# Editing a nanobody against a Sinomicrobium helix-turn-helix protein

The surface this nanobody covers is mostly helical and rich in charged side chains, with two short stretches of loop along its edge. It belongs to an HTH cro/C1-type domain-containing protein from Sinomicrobium. All structures and outcomes here are unverified predictions from a structural model, not measurements.

Target sequence: MDKNDFNRLLGSFVKARRLERKWSQSVLAARAGNNYQNISAIERGEVSPTLYWICEKLAPALETDPKEFISELFSYMAKERAGRK

Starting nanobody: EVQLVESGGGVVQPGGSLRLSCVASRIAVKDNSMAWYRQTPGNQRDWLATIYLLGSTTYADSVKGRFTVSRDNAKNTVYLQMNSLRPEDTALYYCRDVYEEYWGQGTLVTVSS

Predicted starting complex, target first:
Amino acid sequence: MDKNDFNRLLGSFVKARRLERKWSQSVLAARAGNNYQNISAIERGEVSPTLYWICEKLAPALETDPKEFISELFSYMAKERAGRK
Amino acid sequence: EVQLVESGGGVVQPGGSLRLSCVASRIAVKDNSMAWYRQTPGNQRDWLATIYLLGSTTYADSVKGRFTVSRDNAKNTVYLQMNSLRPEDTALYYCRDVYEEYWGQGTLVTVSS
């Protein structure tokens, strides 16, 4: 999996978790404690957030334990890669 | 093939409680992230709650504090305990594996006086 594919899958994963809660990107951004437009870029697969930011800001903003967040992300990516046939 | 059978729905007064059950076959609920959804006519299914693979739970804002998801691995069953029910909780309730695109028949909950 190259970096672009990784970023795309992370972006769709984050978007799905946000939409389940019926939150705007602004609401998620505020919960993650930042004032910049990182959420939109992440969801479009345009940036690679740091592991620190994922674990300490993004996962808690989505009310998810960071260990569970990473585990769920990998499960999602594995299923998406298998379903590509 | 994987089958998920929801049950426990019924008619209940506002403020009442119900416990929904979701019995799985051909998957183990201990090995999968499981979630509850509900749907009213003419609307998309709304996510309510998830119990993750490692056992932590998360809830939609509309049900937080009132609903509790849990599982019983010995019975291969996921539960949704619904307390303080309101008329707006009237819906068809579904469970599923978070990452599979399979829907069962659902179980109907009606909250009315």

Numbering runs sequentially along each chain rather than following an antibody scheme. At the outset, the binder's CDR2 lies around target Glu68, CDR1 and CDR3 meet at target Glu72, and framework residues cover target Glu20 through Trp23. Every edit is made to the binder, on the best design so far, which I call the template.

## Step 1: Tyr52Phe

Following Tyr52Phe, predicted binding to the target is enhanced. This CDR2 ring rests against target Thr64, Glu68 and Glu72 with or without its hydroxyl, so the packing survives, and a polar group that may be costly to bury is gone. Nearby, binder Thr58 gains a hydrogen bond to the backbone of target Glu63, and the backbone of binder Tyr59 gains one to target Arg21. Binder Lys64 also comes close to that like-charged arginine. Phe52 goes into the template.

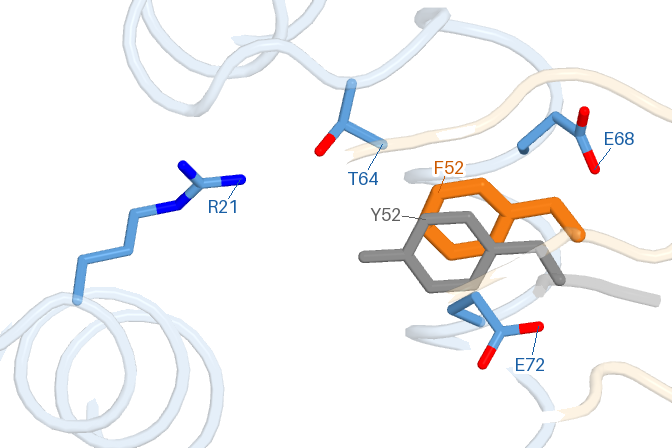
Tyr52Phe beside target Arg21, Thr64, Glu68 and Glu72, with the old side chain gray, the new one orange and target residues blue. Dashes in these pictures mark polar contacts in a single prediction; the text goes by what most predictions agree on, which may be fewer bonds.

## Step 2: Leu53Asp/Tyr99Phe

In simulations of the complex, Leu53Asp/Tyr99Phe binds less favorably than the template. The model cannot place the variant reliably. Leu53 in CDR2 only grazes target Glu68, and aspartate would put a negative charge near it. Tyr99 in CDR3 lies against target Ser75 and hydrogen-bonds to target Glu72, which a phenylalanine side chain cannot do. Either edit could be responsible, and neither is kept.

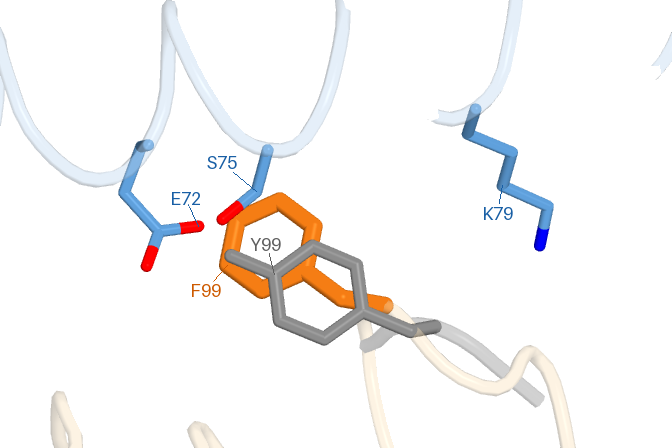
Tyr99Phe overlaid on the earlier pose, with target Glu72, Ser75 and Lys79.

## Step 3: Ser33Ala/Ser56Arg

As for Ser33Ala/Ser56Arg, it is predicted to bind much more loosely. Ser33 in CDR1 hydrogen-bonds to target Glu72, while Ser56 in CDR2 bonds to target Glu68 through both side chain and backbone. Alanine has no hydroxyl to offer, and arginine may be too bulky despite its complementary charge. No dependable pose emerges, and the template stands.

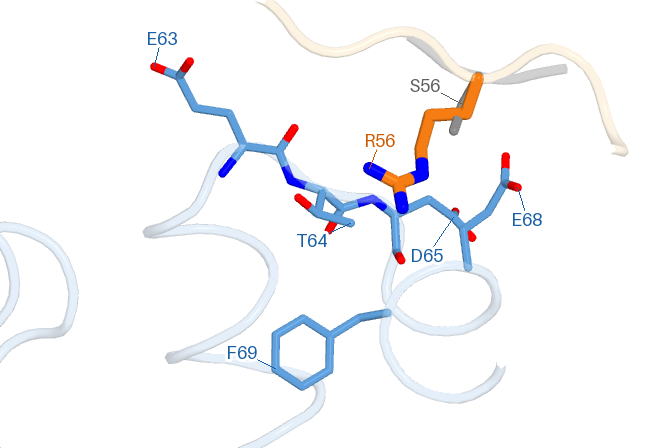
Ser56Arg superimposed on the earlier pose, near target Glu63, Thr64, Asp65, Glu68 and Phe69.

## Step 4: Phe52Asn/Gly55His

Following Phe52Asn/Gly55His, computed binding falls sharply. Asparagine is small and polar, probably a poor substitute for the ring covering target Thr64, Glu68 and Glu72. Histidine adds bulk where CDR2's Gly55 just brushes target Glu68. With no settled pose to separate these effects, both edits are dropped.

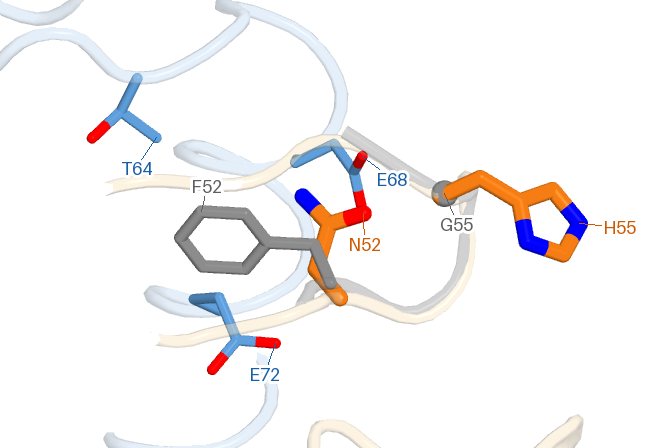
Phe52Asn/Gly55His placed on the earlier pose, with target Thr64, Glu68 and Glu72.

## Step 5: Phe52Tyr/Tyr99Phe

The simulated Phe52Tyr/Tyr99Phe variant binds far less favorably than the template. It has no reliable pose and is discarded. Notice that this is simply the starting nanobody plus Tyr99Phe. Since the starting design does dock with Tyr52, the comparison suggests that Tyr99's hydroxyl and its bond to target Glu72 matter.

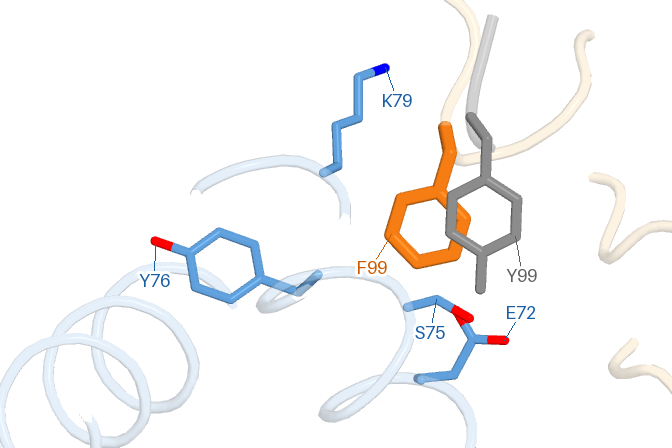
Tyr99Phe on the earlier pose, alongside target Glu72, Ser75, Tyr76 and Lys79.

## Step 6: Leu53Ala/Val98Arg

With Leu53Ala/Val98Arg, the nanobody is expected to bind more tightly. Position 53 skims target Glu68 just as before. In CDR3, where valine hardly reaches target Glu72, arginine forms salt bridges with both Glu20 and Glu72 of the target, despite the like-charged target Arg17 nearby. Binder Tyr99 now packs against Glu72 too. Linking two carboxylates is a plausible source of the gain, although the edits arrive together. Both are carried forward.

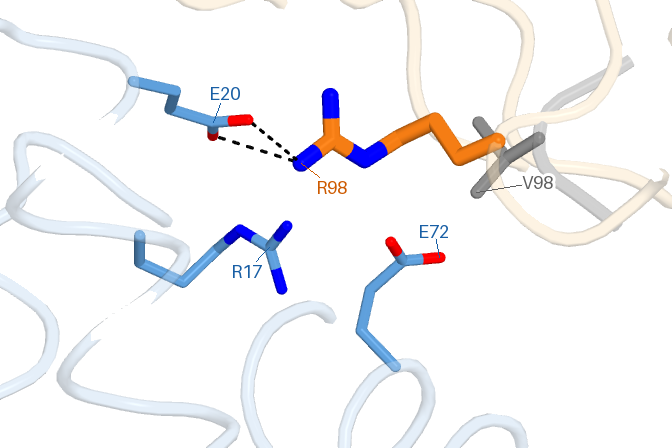
Val98Arg among target Arg17, Glu20 and Glu72.

## Step 7: Phe52Tyr/Arg98Val

Following Phe52Tyr/Arg98Val, predicted binding is greatly reduced. The hydroxyl returns to position 52, the side chain that bridges target Glu20 and Glu72 is removed, and the pose becomes uncertain. What remains is the starting sequence plus Ala53, so that alanine alone apparently cannot sustain the improvements. The template is unchanged.

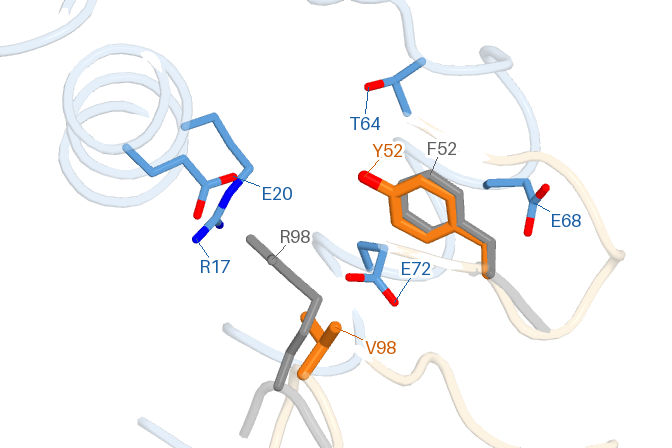
Phe52Tyr/Arg98Val overlaid on the earlier pose, with target Arg17, Glu20, Thr64, Glu68 and Glu72.

## Step 8: Tyr59Gln

In simulations, Tyr59Gln binds about as favorably as the template. Tyr59 in CDR2 hydrogen-bonds to target Arg21 through its backbone, whereas glutamine makes only glancing contact with target Arg21 and Glu63. Neither the ring nor that bond seems essential. With nothing gained, Tyr59 stays.

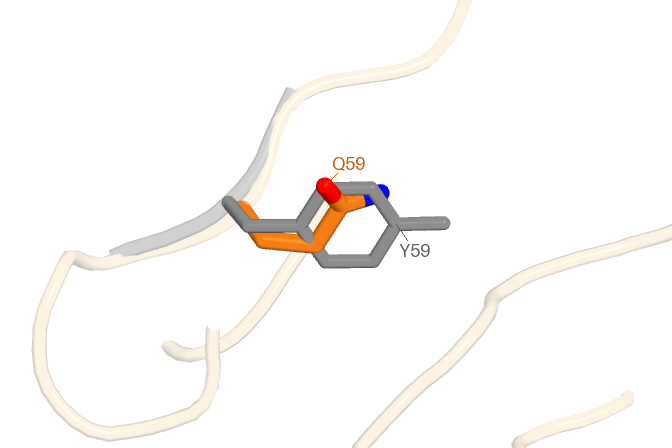
Tyr59Gln, with no target residue near enough to draw.

## Step 9: Tyr59Phe/Arg98Asp

For Tyr59Phe/Arg98Asp, the prediction is much looser binding. The model finds no convincing placement. Position 59 has just tolerated a bigger change, so I suspect the charge reversal more: aspartate would face target Glu20 and Glu72, trading two salt bridges for repulsion. Neither edit is retained.

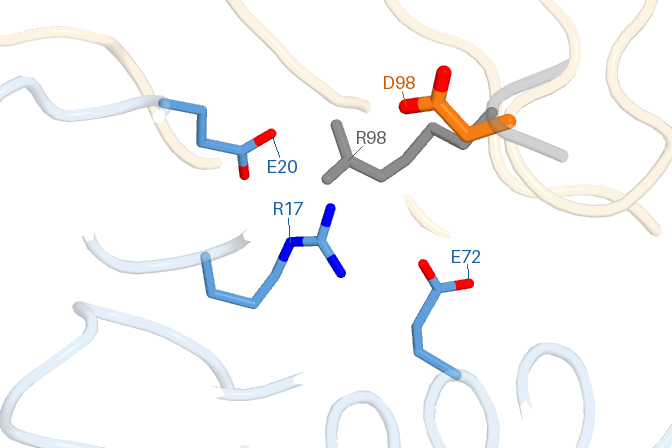
Arg98Asp set on the earlier pose, beside target Arg17, Glu20 and Glu72.

## Step 10: Ser33Tyr/Gly55Arg

Following Ser33Tyr/Gly55Arg, modelled binding drops steeply. Tyrosine keeps a hydroxyl but holds it much farther out than the serine that bonds to target Glu72. Arginine replaces the glycine beside target Glu68. Crowding at either site could explain the lack of a clear pose, and the pair is rejected.

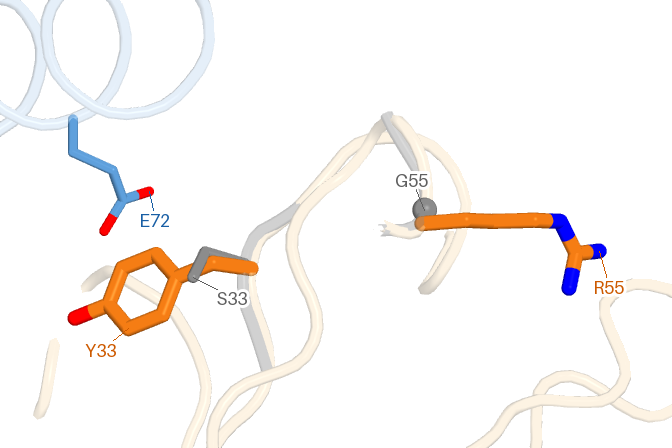
Ser33Tyr/Gly55Arg superimposed on the earlier pose, with target Glu72.

## Step 11: Ser33Arg/Leu54His

Simulations have Ser33Arg/Leu54His binding far less favorably than the template. Ser33 again loses the hydroxyl that meets target Glu72. Leu54 in CDR2 packs against target Lys67 and Glu68, with a backbone hydrogen bond to the latter, and polar histidine may suit their aliphatic stems less well. The variant does not dock reliably and is set aside.

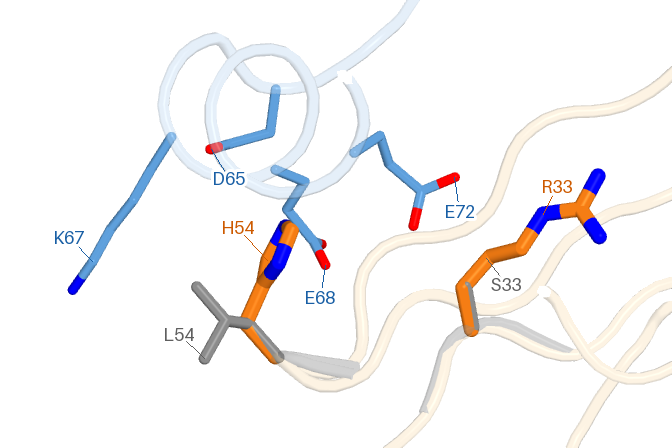
Ser33Arg/Leu54His on the earlier pose, near target Asp65, Lys67, Glu68 and Glu72.

## Step 12: Phe52Val/Arg98His

Phe52Val/Arg98His is predicted to hold the target much more loosely. Valine is hydrophobic but offers less surface to target Thr64, Glu68 and Glu72. Histidine is shorter than arginine and mostly neutral, so it is unlikely to link target Glu20 and Glu72. No trustworthy pose remains to check either idea, and the template stands.

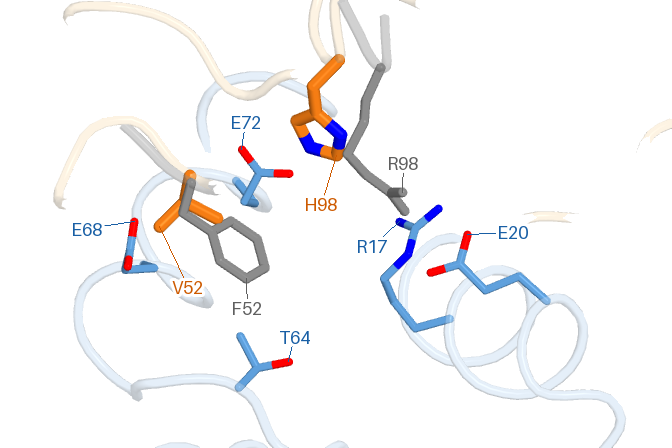
Phe52Val/Arg98His laid over the earlier pose, with target Arg17, Glu20, Thr64, Glu68 and Glu72.

## Step 13: Ser56Gly/Glu101Asp

Following Ser56Gly/Glu101Asp, computed binding improves. Glycine gives up serine's side-chain hydrogen bond to target Glu68 but keeps the backbone one. In CDR3, position 101 only brushes target Lys79 with either acid. The contacts do not explain the gain, though glycine might let CDR2 turn more comfortably. Both edits join the template.

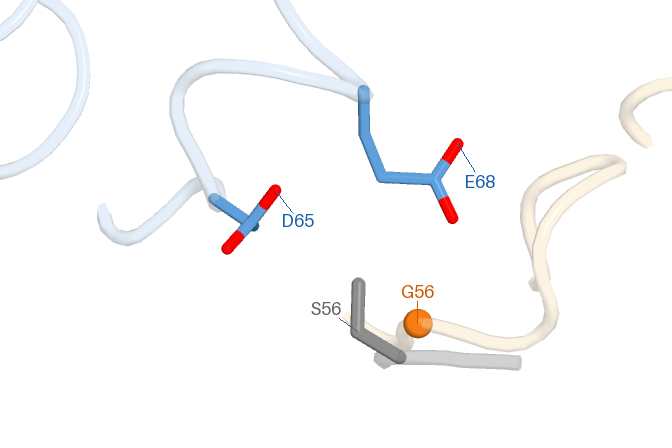
Ser56Gly next to target Asp65 and Glu68.

## Step 14: Gly55Asp/Gly56Asn

In the simulated complex, Gly55Asp/Gly56Asn binds far less favorably than the template. Both glycines now hydrogen-bond to target Glu68 through their backbones. Adding side chains may distort that turn, and aspartate brings a repelling charge as well. The pose is no longer well defined, so the glycines stay.

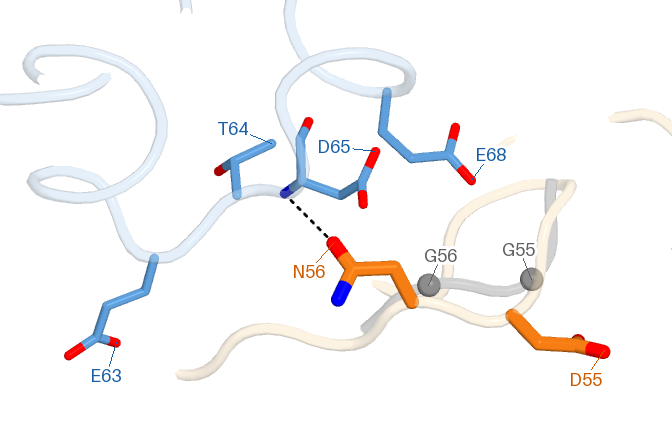
Gly55Asp/Gly56Asn with target Glu63, Thr64, Asp65 and Glu68.

## Step 15: Leu54His/Arg98Lys

As for Leu54His/Arg98Lys, expected binding is much weaker. In this template Arg98 forms a salt bridge with target Glu20, and lysine keeps the charge but lacks the broad guanidinium group. Histidine again replaces the leucine lying on target Lys67 and Glu68. Both His54 variants lack a reliable pose, so this says little about lysine alone. Neither edit is kept.

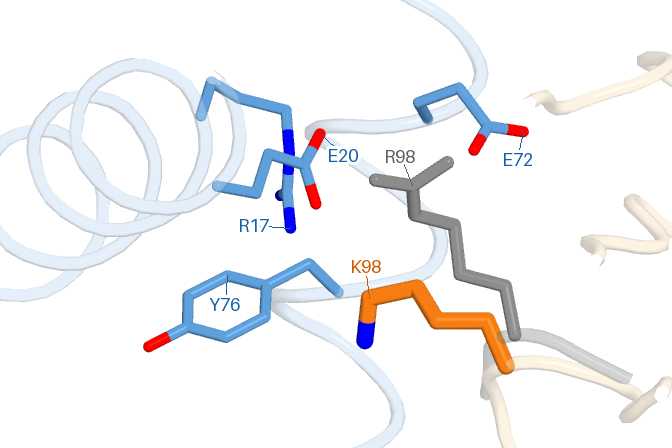
Arg98Lys overlaid on the earlier pose, with target Arg17, Glu20, Glu72 and Tyr76.

## Step 16: Tyr59His/Glu100Ser

Following Tyr59His/Glu100Ser, predicted binding is enhanced. Like glutamine earlier, His59 loses the backbone bond to target Arg21 and only skims it and target Glu63. Position 100 in CDR3 stays at the fringe of target Lys79, while binder Arg96 now sits near that lysine, a like-charge pairing. These contacts offer no clear reason for the improvement. Both edits are carried forward.

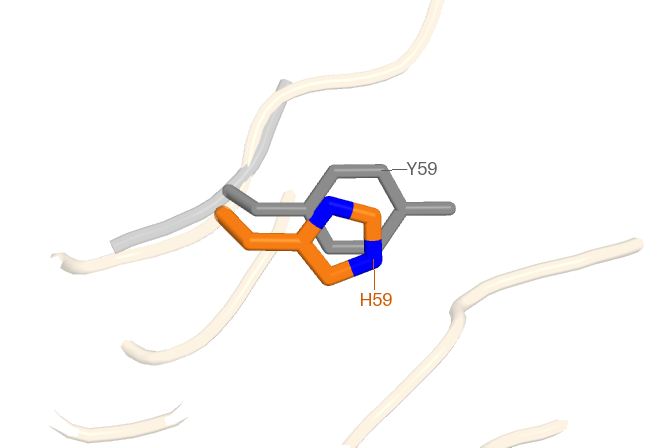
Tyr59His, with no target residue close enough to appear.

## Step 17: Phe52Tyr/Tyr99His

In simulations, Phe52Tyr/Tyr99His binds much less favorably than the template. Here there is a pose to inspect. Tyr52 keeps the ring's packing and adds a hydrogen bond to target Thr64. His99 still lies against target Ser75 and Tyr76 and gains a backbone bond to target Lys79, but loses both the hydrogen bond and the packing with target Glu72. The new bonds apparently do not compensate, and both edits are dropped.

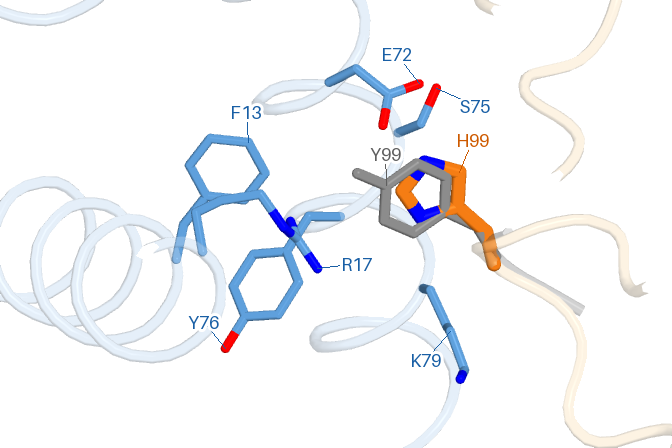
Tyr99His among target Phe13, Arg17, Glu72, Ser75, Tyr76 and Lys79.

## Step 18: Thr58Asn/Arg98Pro

With Thr58Asn/Arg98Pro, the model predicts far looser binding. Thr58 in CDR2 hydrogen-bonds to target Arg21 and Glu63, and asparagine may not match that geometry. Proline cannot form arginine's salt bridges to target Glu20 and Glu72, and it constrains the CDR3 backbone. The variant has no secure pose, so the template stays.

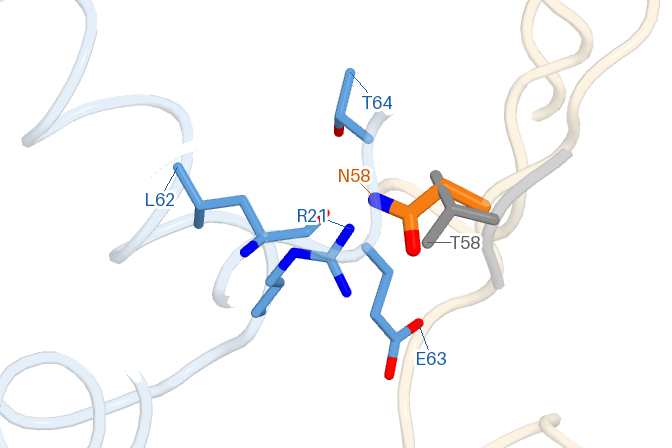
Thr58Asn placed on the earlier pose, with target Arg21, Leu62, Glu63 and Thr64.

## Step 19: Lys30Arg

Following Lys30Arg, computed binding is essentially unaltered. This CDR1 position makes no consistent contact with the target as either residue, which fits a neutral swap. Binder Ala53 picks up a backbone hydrogen bond to target Glu68 without evident benefit. Lys30 stays.

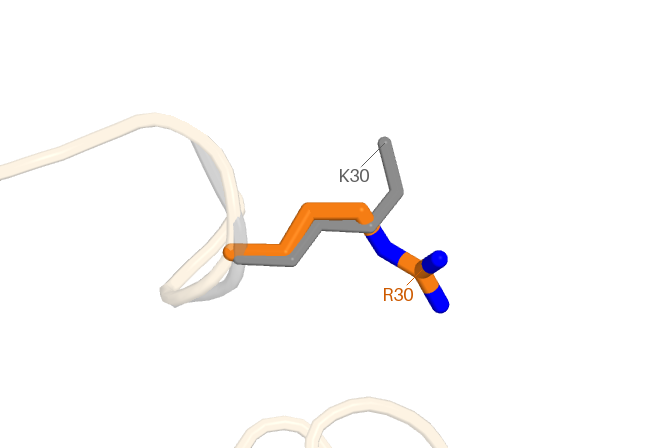
Lys30Arg, with no target residue within drawing range.

## The resulting design

The best design is the template from step 16, carrying Tyr52Phe/Leu53Ala/Ser56Gly/Tyr59His/Val98Arg/Glu100Ser/Glu101Asp. It is predicted to bind far better than the starting nanobody, although its modelled interface is only moderately certain.

Final sequence: EVQLVESGGGVVQPGGSLRLSCVASRIAVKDNSMAWYRQTPGNQRDWLATIFALGGTTHADSVKGRFTVSRDNAKNTVYLQMNSLRPEDTALYYCRDRYSDYWGQGTLVTVSS

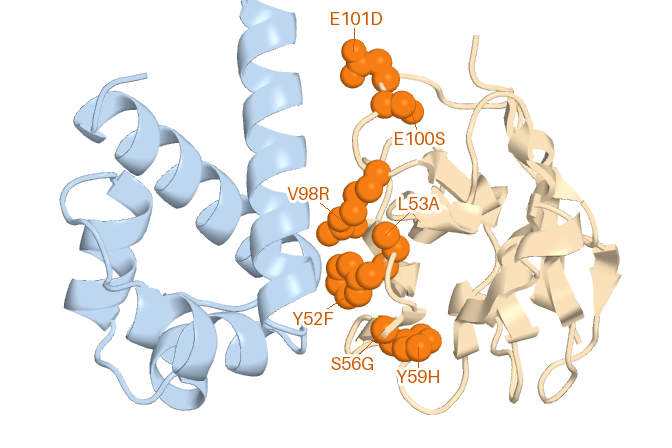
The whole final complex, with the target pale blue, the binder pale orange and the side chains that differ from the start as orange spheres.

## What this target wants

The predictions favor a binder that surrounds target Glu72: a small hydroxyl from Ser33, a ring and hydroxyl from Tyr99, and a long cation, Arg98, that also reaches target Glu20. Around target Glu68, they favor hydrophobic packing from Phe52 and Leu54, with glycines at 55 and 56 keeping the turn compact.

At the edges of the final model, binder Thr58 hydrogen-bonds to target Arg21 and Glu63, binder Trp47 covers target Glu20 and Arg21, and binder Asp61 bonds to target Trp23. Binder Asp46, Lys64 and Asp101 form salt bridges with target Lys22, Glu63 and Lys79, respectively. The framework contacts among these are untested by edits, while positions 30 and 59 look tolerant.

The predictions argue against bulk at 33, 55 or 56, acids facing the target's glutamates, smaller side chains at 52, and losing Arg98 or the Tyr99 hydroxyl. Most of these warnings come from paired edits, so treat them as patterns rather than isolated effects.